Scientist: The target is a hemerythrin-like domain-containing protein: MMWKEKYKIGVPLVDQQHEELFKRVSEFIQTVQKKGIWTEKLDKVKETMAFMQEYVVVHFHDEEVYQEEVEYPERESHKQDHTQFKEAVGNYVNRFKEEGYSEELVQEFSGKLVAWLIMHVAAKDQKIGEYVDAQERGEL

The starting binder is a nanobody: EVQLVESGGGQVETGGSLRLSCQASGSISRLFLMAWFRQRPGKEREFVATIYKNERDTTYGSSVKGRFTISRDNAKSTVYLQMNSLKPEDTAVYYCYAQKRRRGSWGQGTQVTVSS

Predicted starting complex, target first:
């Protein structure tokens, strides 16, 4: 999974956070997919879960405050998407606590994480940048 | 647009403290946010801390949370980064950043070196 410059929306704080997300998820996927003993991968899995739980809260807050600042029309719908993802991550944390870090459960989580990140950054967040660009041109 | 000048960098021992300052060329009360970033040797620039117009609304990078505190003084048009319990991995050039609604400005950076 590769970060691309076209994913930038023109908000340096958010763009840096998106790039960090892509980097951390890519490293996680590489670790999960490598040949090797499953128990040796567990530290990276736990590290990624801890990162995701804290980082999405910080990132979503920063993004939502920006959307309010620029009066982004879809900000409430976008905020609901963030809430749903935070809940999904929390549910995986609970399942890991109850069921352990099985390879099958971790692979399920990794698939959800990749799919969400691509839709969030490459599709939904791009509309924020398009809106701000249109404002700069006086079209709104 | 907004000119930013960082100061307060220098050398400090592990476990020590430093306070960075960022002087803005005008009122900071209208800025959407001010932030600190850093670039460690051989690494990409990374987020450190943000403070918004509502100066109680702050966010921190995970590696500095609990050790660093961002604050602002609107009367002096200055943003601060109090860095406590410093570690060698905090060695970096620290950059001040300010954003109006759609545009941002960067300072030139100040070097922080943490020795063992």
């Amino acid at each position: 999974m590769m970060w691309k410059e076209k994913y930038k929306i023109g908000v340096p704080l958010v763009d840096q956070q998106h790039e960090e997300l892509f980097k951390r998820v890519s490293e996680f996927i590489q670790t999960v997919q490598k040949k090797g003993i499953w128990t040796e991968k567990l530290d990276k899995v736990k590290e990624t879960m801890a990162f995701m739980q804290e980082y999405v809260v910080v990132h979503f807050h920063d993004e939502e405050v920006y959307q309010e600042e620029v009066e982004y029309p879809e900000r409430e719908s976008h905020k609901q998407d963030h809430t749903q993802f935070k809940e999904a991550v929390g549910n995986y944390v609970n399942r890991f606590k109850e069921e352990g870090y099985s390879e099958e459960l971790v692979q399920e989580f990794s698939g959800k994480l990749v799919a969400w990140l691509i839709m969030h950054v490459a599709a939904k967040d791009q509309k924020i940048g398009e809106y701000v660009d249109a404002q700069e041109r006086g079209e709104l | 647009e907004v000119q930013l000048v960082e100061s307060g960098g220098g050398q400090v021992e592990t476990g020590g403290s430093l306070r960075l300052s960022c002087q803005a060329s005008g009122s900071i009360s209208r800025l959407f946010l001010m932030a600190w970033f850093r670039q460690r040797p051989g690494k990409e620039r990374e987020f450190v801390a943000t403070i918004y117009k509502n100066e109680r609304d702050t966010t921190y990078g995970s590696s500095v949370k609990g050790r660093f505190t961002i604050s602002r003084d609107n009367a002096k048009s200055t943003v601060y980064l109090q860095m406590n319990s410093l570690k060698p991995e905090d060695t970096a050039v620290y950059y001040c950043y300010a954003q109006k609604r759609r545009r941002g400005s960067w300072g030139q950076g100040t070097q922080v070196t943490v020795s063992s």

Where does it sit?

Colleague: On a largely helical surface, with CDR2 facing the target's acidic stretch around Asp62 and Glu69, CDR3 reaching toward its Glu136, and framework aromatics covering its Pro12 and Leu13. Numbering is sequential along each chain, with no antibody scheme. All structures and binding effects here are predictions, not measurements. Each round mutates the parent, meaning the best binder so far.

Scientist: What do Lys53Arg, Asn54Ile and Glu55Arg do in CDR2?

Colleague: Predicted affinity increases greatly, making this the parent. Arg53 keeps the salt bridge to target Glu69. Positions 54 and 55 had no steady contacts, but Ile54 now rests against the target's Val65, Glu68 and Glu69, and Arg55 pairs with Glu68. Trading a negative charge for a positive one plausibly suits this acidic patch, though no mutation is isolated.

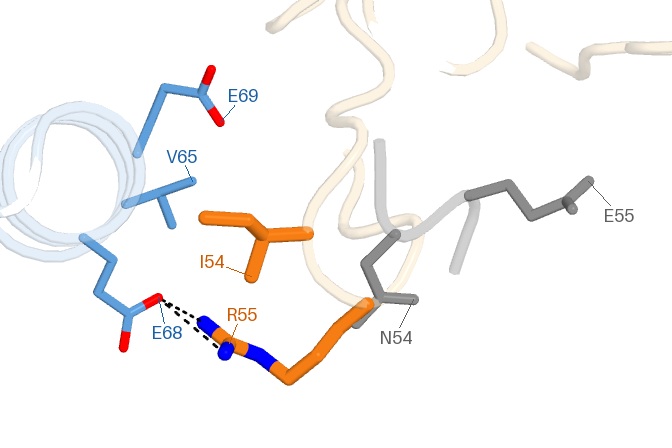
Asn54Ile and Glu55Arg by target Val65, Glu68 and Glu69, with the old binder overlaid on the new pose, old side chains gray, new ones orange and target residues blue. In every panel, a dashed line is a polar contact in that particular model; the discussion ignores those that don't recur across predictions.

Scientist: Next, Phe32Trp in CDR1 with Arg102Pro in CDR3?

Colleague: A large predicted loss, so the parent stays. The variant has no reliable placement. In the parent, Phe32 lies against target Val65, Tyr66 and Glu69, while Arg102 forms a salt bridge with target Asp133. Tryptophan may crowd the first site, and proline removes the charge and constrains the loop.

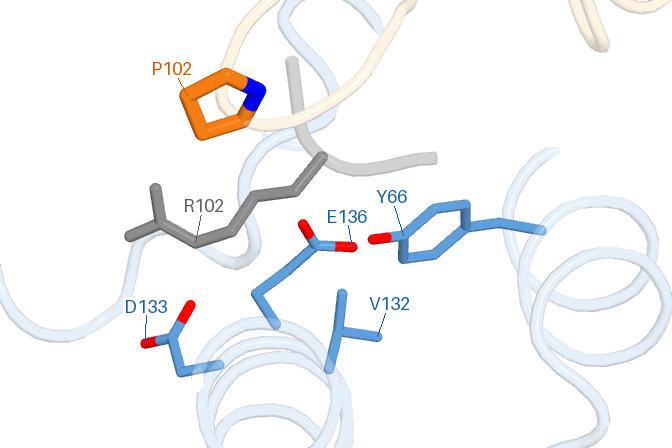
Arg102Pro overlaid on the parent's pose, near target Val132, Asp133 and Glu136.

Scientist: And Phe32Ile with Tyr52Trp in CDR2?

Colleague: The pair is predicted to be beneficial and is carried forward. Ile32 keeps target Tyr66 and Glu69 but releases Val65. Trp52 retains tyrosine's hydrogen bond to target Asp62 and its contact with Val65, and extends to Tyr66 and Glu69. Binder residues 53 and 54 also gain backbone hydrogen bonds to Glu69. Perhaps the smaller residue makes room for the larger ring.

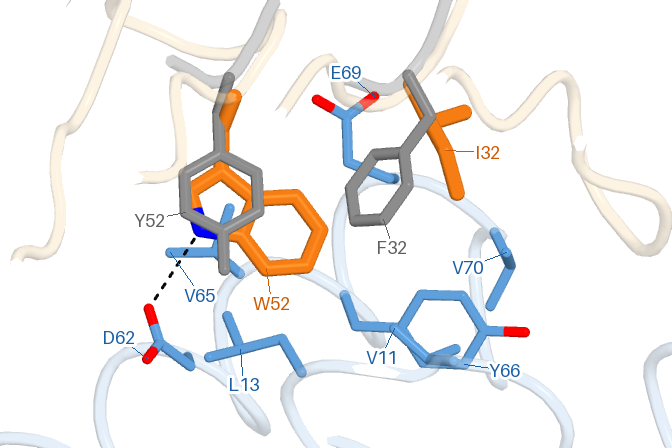
Tyr52Trp and Phe32Ile by target Asp62, Val65, Tyr66 and Glu69.

Scientist: What about Met34Val, Asp57Ser and Gly104Leu, one in each CDR?

Colleague: Predicted affinity decreases, and the parent stands. Position 34 has no steady contact either way, Ser57 keeps aspartate's hydrogen bond to target His61, and Leu104 only grazes target Gly10. Binder Arg101 loses target Val70, but the contacts give no clear cause.

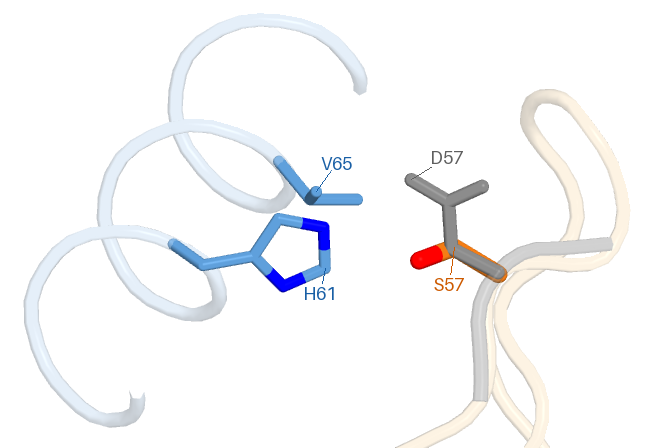
Asp57Ser near target His61 and Val65.

Scientist: Suppose Asp57Ser comes with Ile54Leu and Lys100Leu?

Colleague: That is less likely to bind, by the model, and is dropped. Leu54 reproduces isoleucine's contacts, Ser57 still bonds to target His61, and neither residue at CDR3 position 100 engages the target steadily. Binder Trp52 slips off target Glu69, a small change that may not explain the loss.

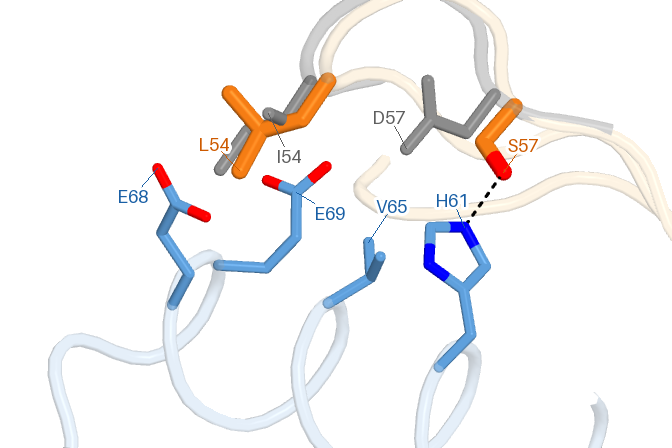
Ile54Leu and Asp57Ser by target His61, Val65, Glu68 and Glu69.

Scientist: How do Met34Val, Asp57Ser and Tyr97His fare?

Colleague: They are predicted to be neutral, leaving the parent in place. In CDR3, His97 lies against target Pro12 as tyrosine did, so a smaller ring seems adequate. Val34 remains out of steady contact, and Ser57 keeps target His61, showing that serine there does not always bring a loss.

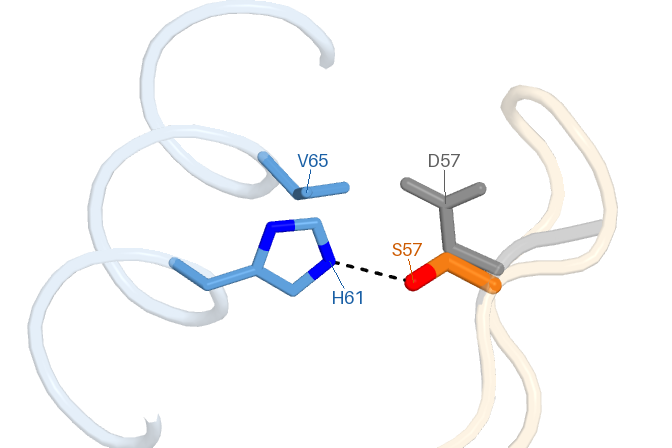
Asp57Ser beside target His61 and Val65.

Scientist: And Met34Val and Tyr97His with Arg103His?

Colleague: Predicted affinity is about unchanged, so the parent remains. Positions 34 and 97 behave as before. His103 hydrogen-bonds to target Glu136, where the parent's arginine had no steady partner, but binder Arg102 loses its contact with that glutamate. The two changes may offset each other.

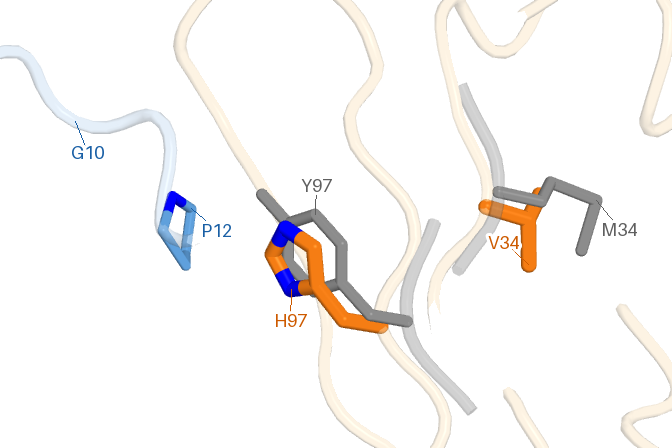
Tyr97His and Met34Val, with target Gly10 and Pro12.

Scientist: What follows from Thr50Val, Ile54Tyr and Arg102Ile?

Colleague: A predicted loss, and none is kept. In CDR2, Val50 touches target Leu13 as threonine did, and Tyr54 adds target Val65, but binder Arg55 loses its salt bridge to Glu68. Ile102 preserves packing on target Val132 and Glu136, yet cannot replace arginine's salt bridge to Asp133 or hydrogen bond to the Ile9 backbone. Nonpolar contact seems a poor substitute for those charge pairs.

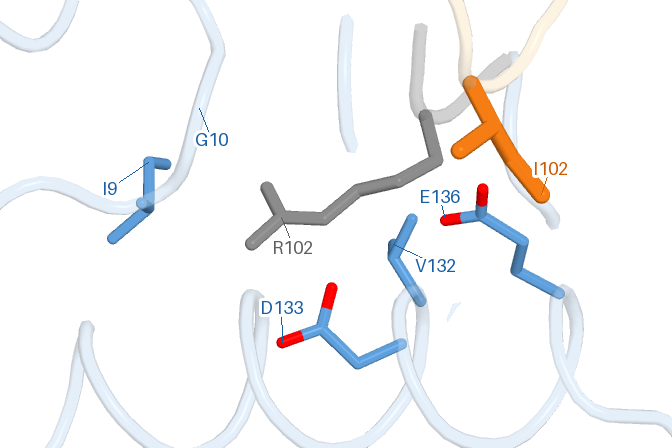
Arg102Ile among target Ile9, Val132, Asp133 and Glu136.

Scientist: Now Ile32Glu, Arg101Val and Arg102Tyr?

Colleague: These are predicted to be strongly deleterious and are discarded. With no dependable pose, I can only reason from the parent. Glu32 would put a negative charge beside target Glu69, while CDR3 gives up the arginines that hold target Val70 and Asp133. All three make the binder less positive against an acidic surface.

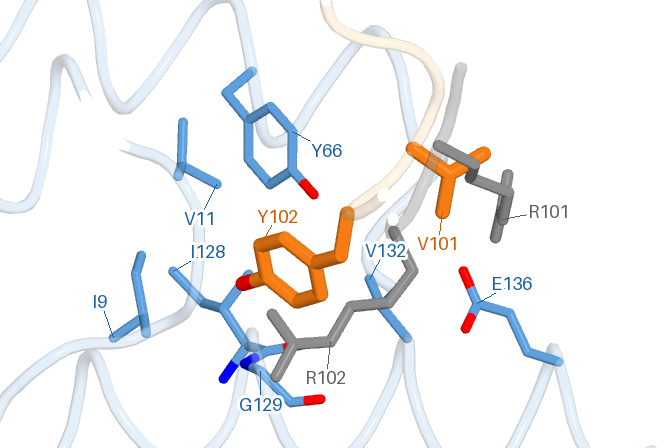
Arg102Tyr and Arg101Val near target Ile9, Tyr66, Val132 and Glu136.

Scientist: What about Ile32Asn with Thr59Arg in CDR2?

Colleague: Predicted affinity decreases sharply, so the parent holds. Asn32 hydrogen-bonds to target Glu69 but abandons Tyr66. Arg59 turns threonine's hydrogen bond with target Asp62 into a salt bridge, while binder Trp52 loses its own bond to Asp62. Lost hydrophobic packing or competition for that aspartate could be responsible. An extra salt bridge guarantees nothing.

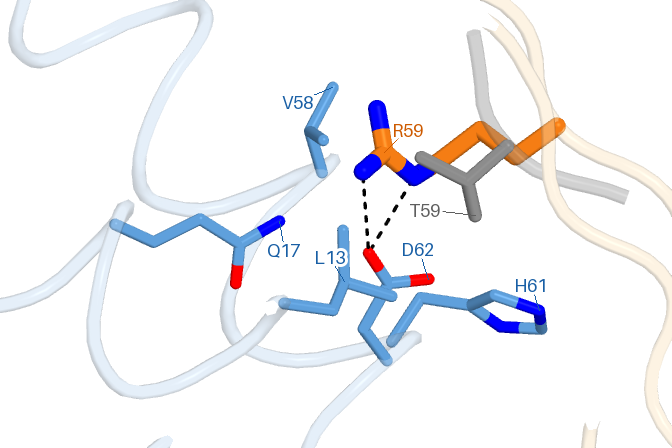
Thr59Arg by target Val58, His61 and Asp62.

Scientist: And Arg56Ser, Tyr97His and Gly104Leu?

Colleague: A predicted gain, and this becomes the parent. Leu104 joins His97 against target Pro12, where glycine offered no side chain. CDR2 position 56 has no steady contact before or after, and binder Arg101 leaves target Val70. Covering the nonpolar proline ring may help, but Gly104Leu also appeared in a predicted loss, so the credit belongs to the combination.

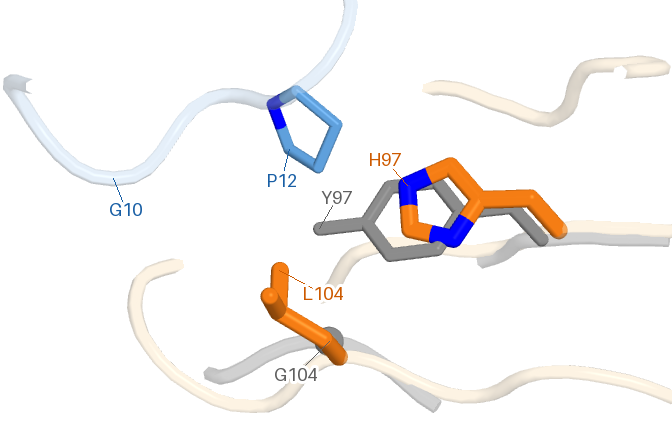
Tyr97His and Gly104Leu by target Gly10 and Pro12.

Scientist: What happens with Arg55Tyr and Asp57Ser?

Colleague: The model makes binding less likely, and neither is kept. Tyr55 replaces the salt bridge to target Glu68 with a hydrogen bond, while Ser57 maintains the bond to target His61. The missing charge is a reasonable suspect, though serine may contribute.

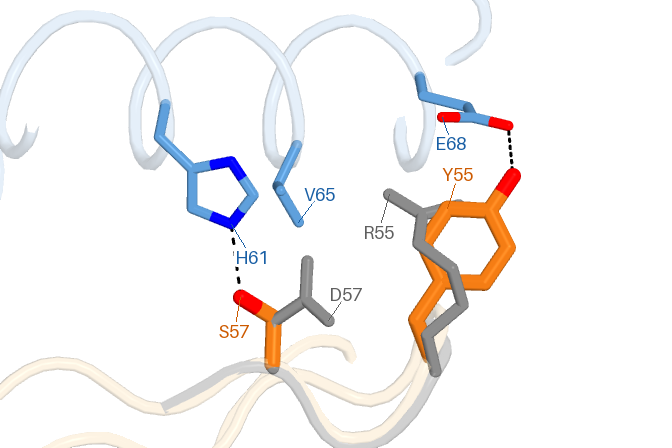
Asp57Ser and Arg55Tyr near target His61, Val65 and Glu68.

Scientist: How about Arg55Lys, Asp57Asn and Arg101Pro?

Colleague: They are predicted to be deleterious, so the parent is retained. Lys55, although positive, does not hold target Glu68, perhaps lacking arginine's reach. Asn57 touches target His61 and Val65 but loses the hydrogen bond. In this parent Arg101 bonds to target Gln135 and pairs with Glu136, whereas proline merely rests on Val70. Each position gives up a polar interaction.

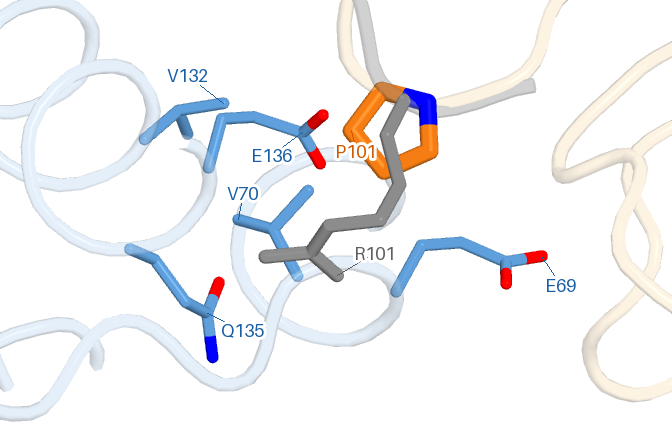
Arg101Pro near target Val70, Gln135 and Glu136.

Scientist: Then Thr59Ser with Arg102Lys?

Colleague: Predicted affinity hardly moves, and the parent stays. Ser59 keeps the hydrogen bond to target Asp62, with less packing. Lys102 loses the bond to the target's Gly129 backbone but preserves both the Ile9 bond and the Asp133 salt bridge. A hydroxyl and a long cation appear sufficient at these respective positions.

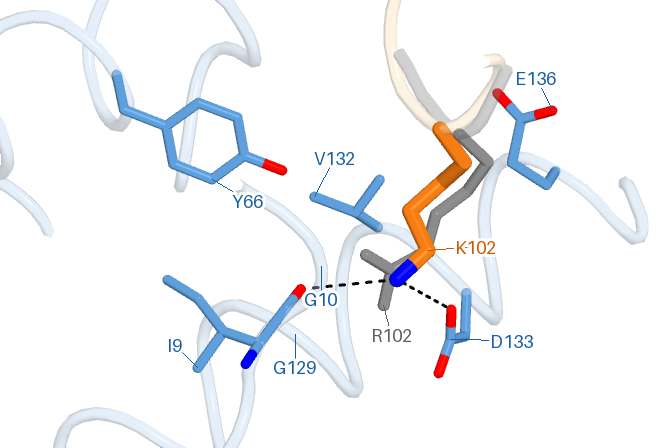
Arg102Lys among target Ile9, Gly129, Val132, Asp133 and Glu136.

Scientist: What do Ile32Val, Ile54Trp and Arg102Gly give?

Colleague: A large predicted loss, and they are set aside. No trustworthy pose emerges. Valine shortens the side chain facing target Tyr66, tryptophan adds bulk beside target Glu68 and Glu69, and glycine removes the side chain that pairs with target Asp133. Any could matter, although every variant lacking a positive charge at 102 has fared worse.

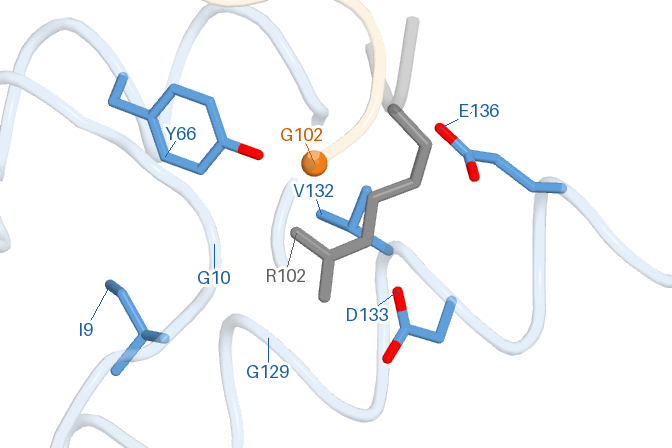
Arg102Gly near target Ile9, Val132, Asp133 and Glu136.

Scientist: And Arg53Gly, Ile54Leu and Arg55Gly?

Colleague: This variant is far less likely to bind, by the model, and the parent stands. Its placement is uncertain. Leu54 reproduced isoleucine's contacts earlier, so suspicion falls on the glycines, which remove the salt bridges to target Glu69 and Glu68 and may loosen CDR2.

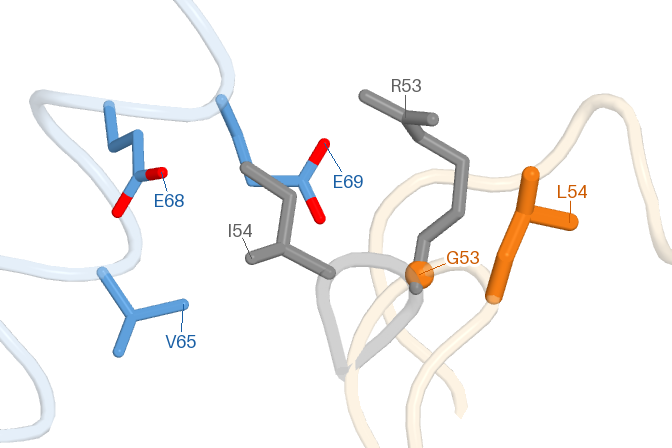
Ile54Leu and Arg53Gly overlaid on the parent's pose, by target Val65, Glu68 and Glu69.

Scientist: Which design is best overall?

Colleague: The one from round eleven, with a confidently modelled interface and a large predicted gain over the start. It carries Phe32Ile, Tyr52Trp, Lys53Arg, Asn54Ile, Glu55Arg, Arg56Ser, Tyr97His and Gly104Leu: EVQLVESGGGQVETGGSLRLSCQASGSISRLILMAWFRQRPGKEREFVATIWRIRSDTTYGSSVKGRFTISRDNAKSTVYLQMNSLKPEDTAVYYCHAQKRRRLSWGQGTQVTVSS

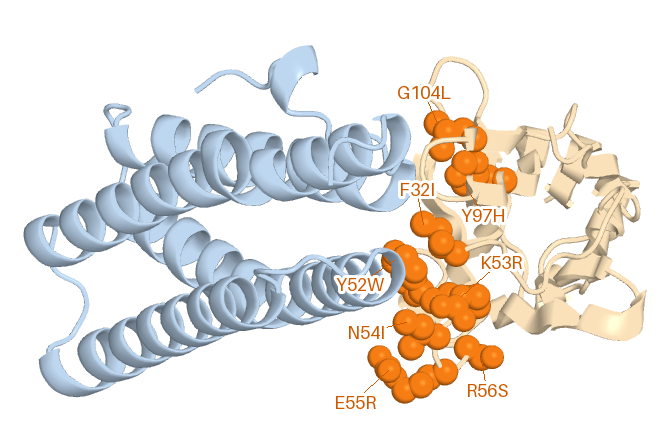
The final complex, with the target pale blue, the binder pale orange and side chains that differ from the start as orange spheres.

Scientist: So what does this target want from a binder?

Colleague: The predictions favor positive charges facing its acids, with hydrophobic packing between them. That means binder arginines at 53 and 55 for target Glu69 and Glu68, arginine at 101 for Glu136, and arginine or lysine at 102 for Asp133. Binder Ile32, Trp52 and Ile54 cover the helix spanning target Asp62 to Glu69. A small hydroxyl at binder position 59 suits target Asp62, and binder Asp57 bonds to His61. The binder's His97, Leu104 and Trp106 surround target Pro12, with its Phe47 and Thr50 on Leu13.

The predictions disfavor stripping charge from 53, 55, 101 or 102, putting a polar residue or tryptophan at 32, and adding bulk at 54 or 59. These mutations all came in combinations, so the overall pattern is firmer than the verdict on any single residue.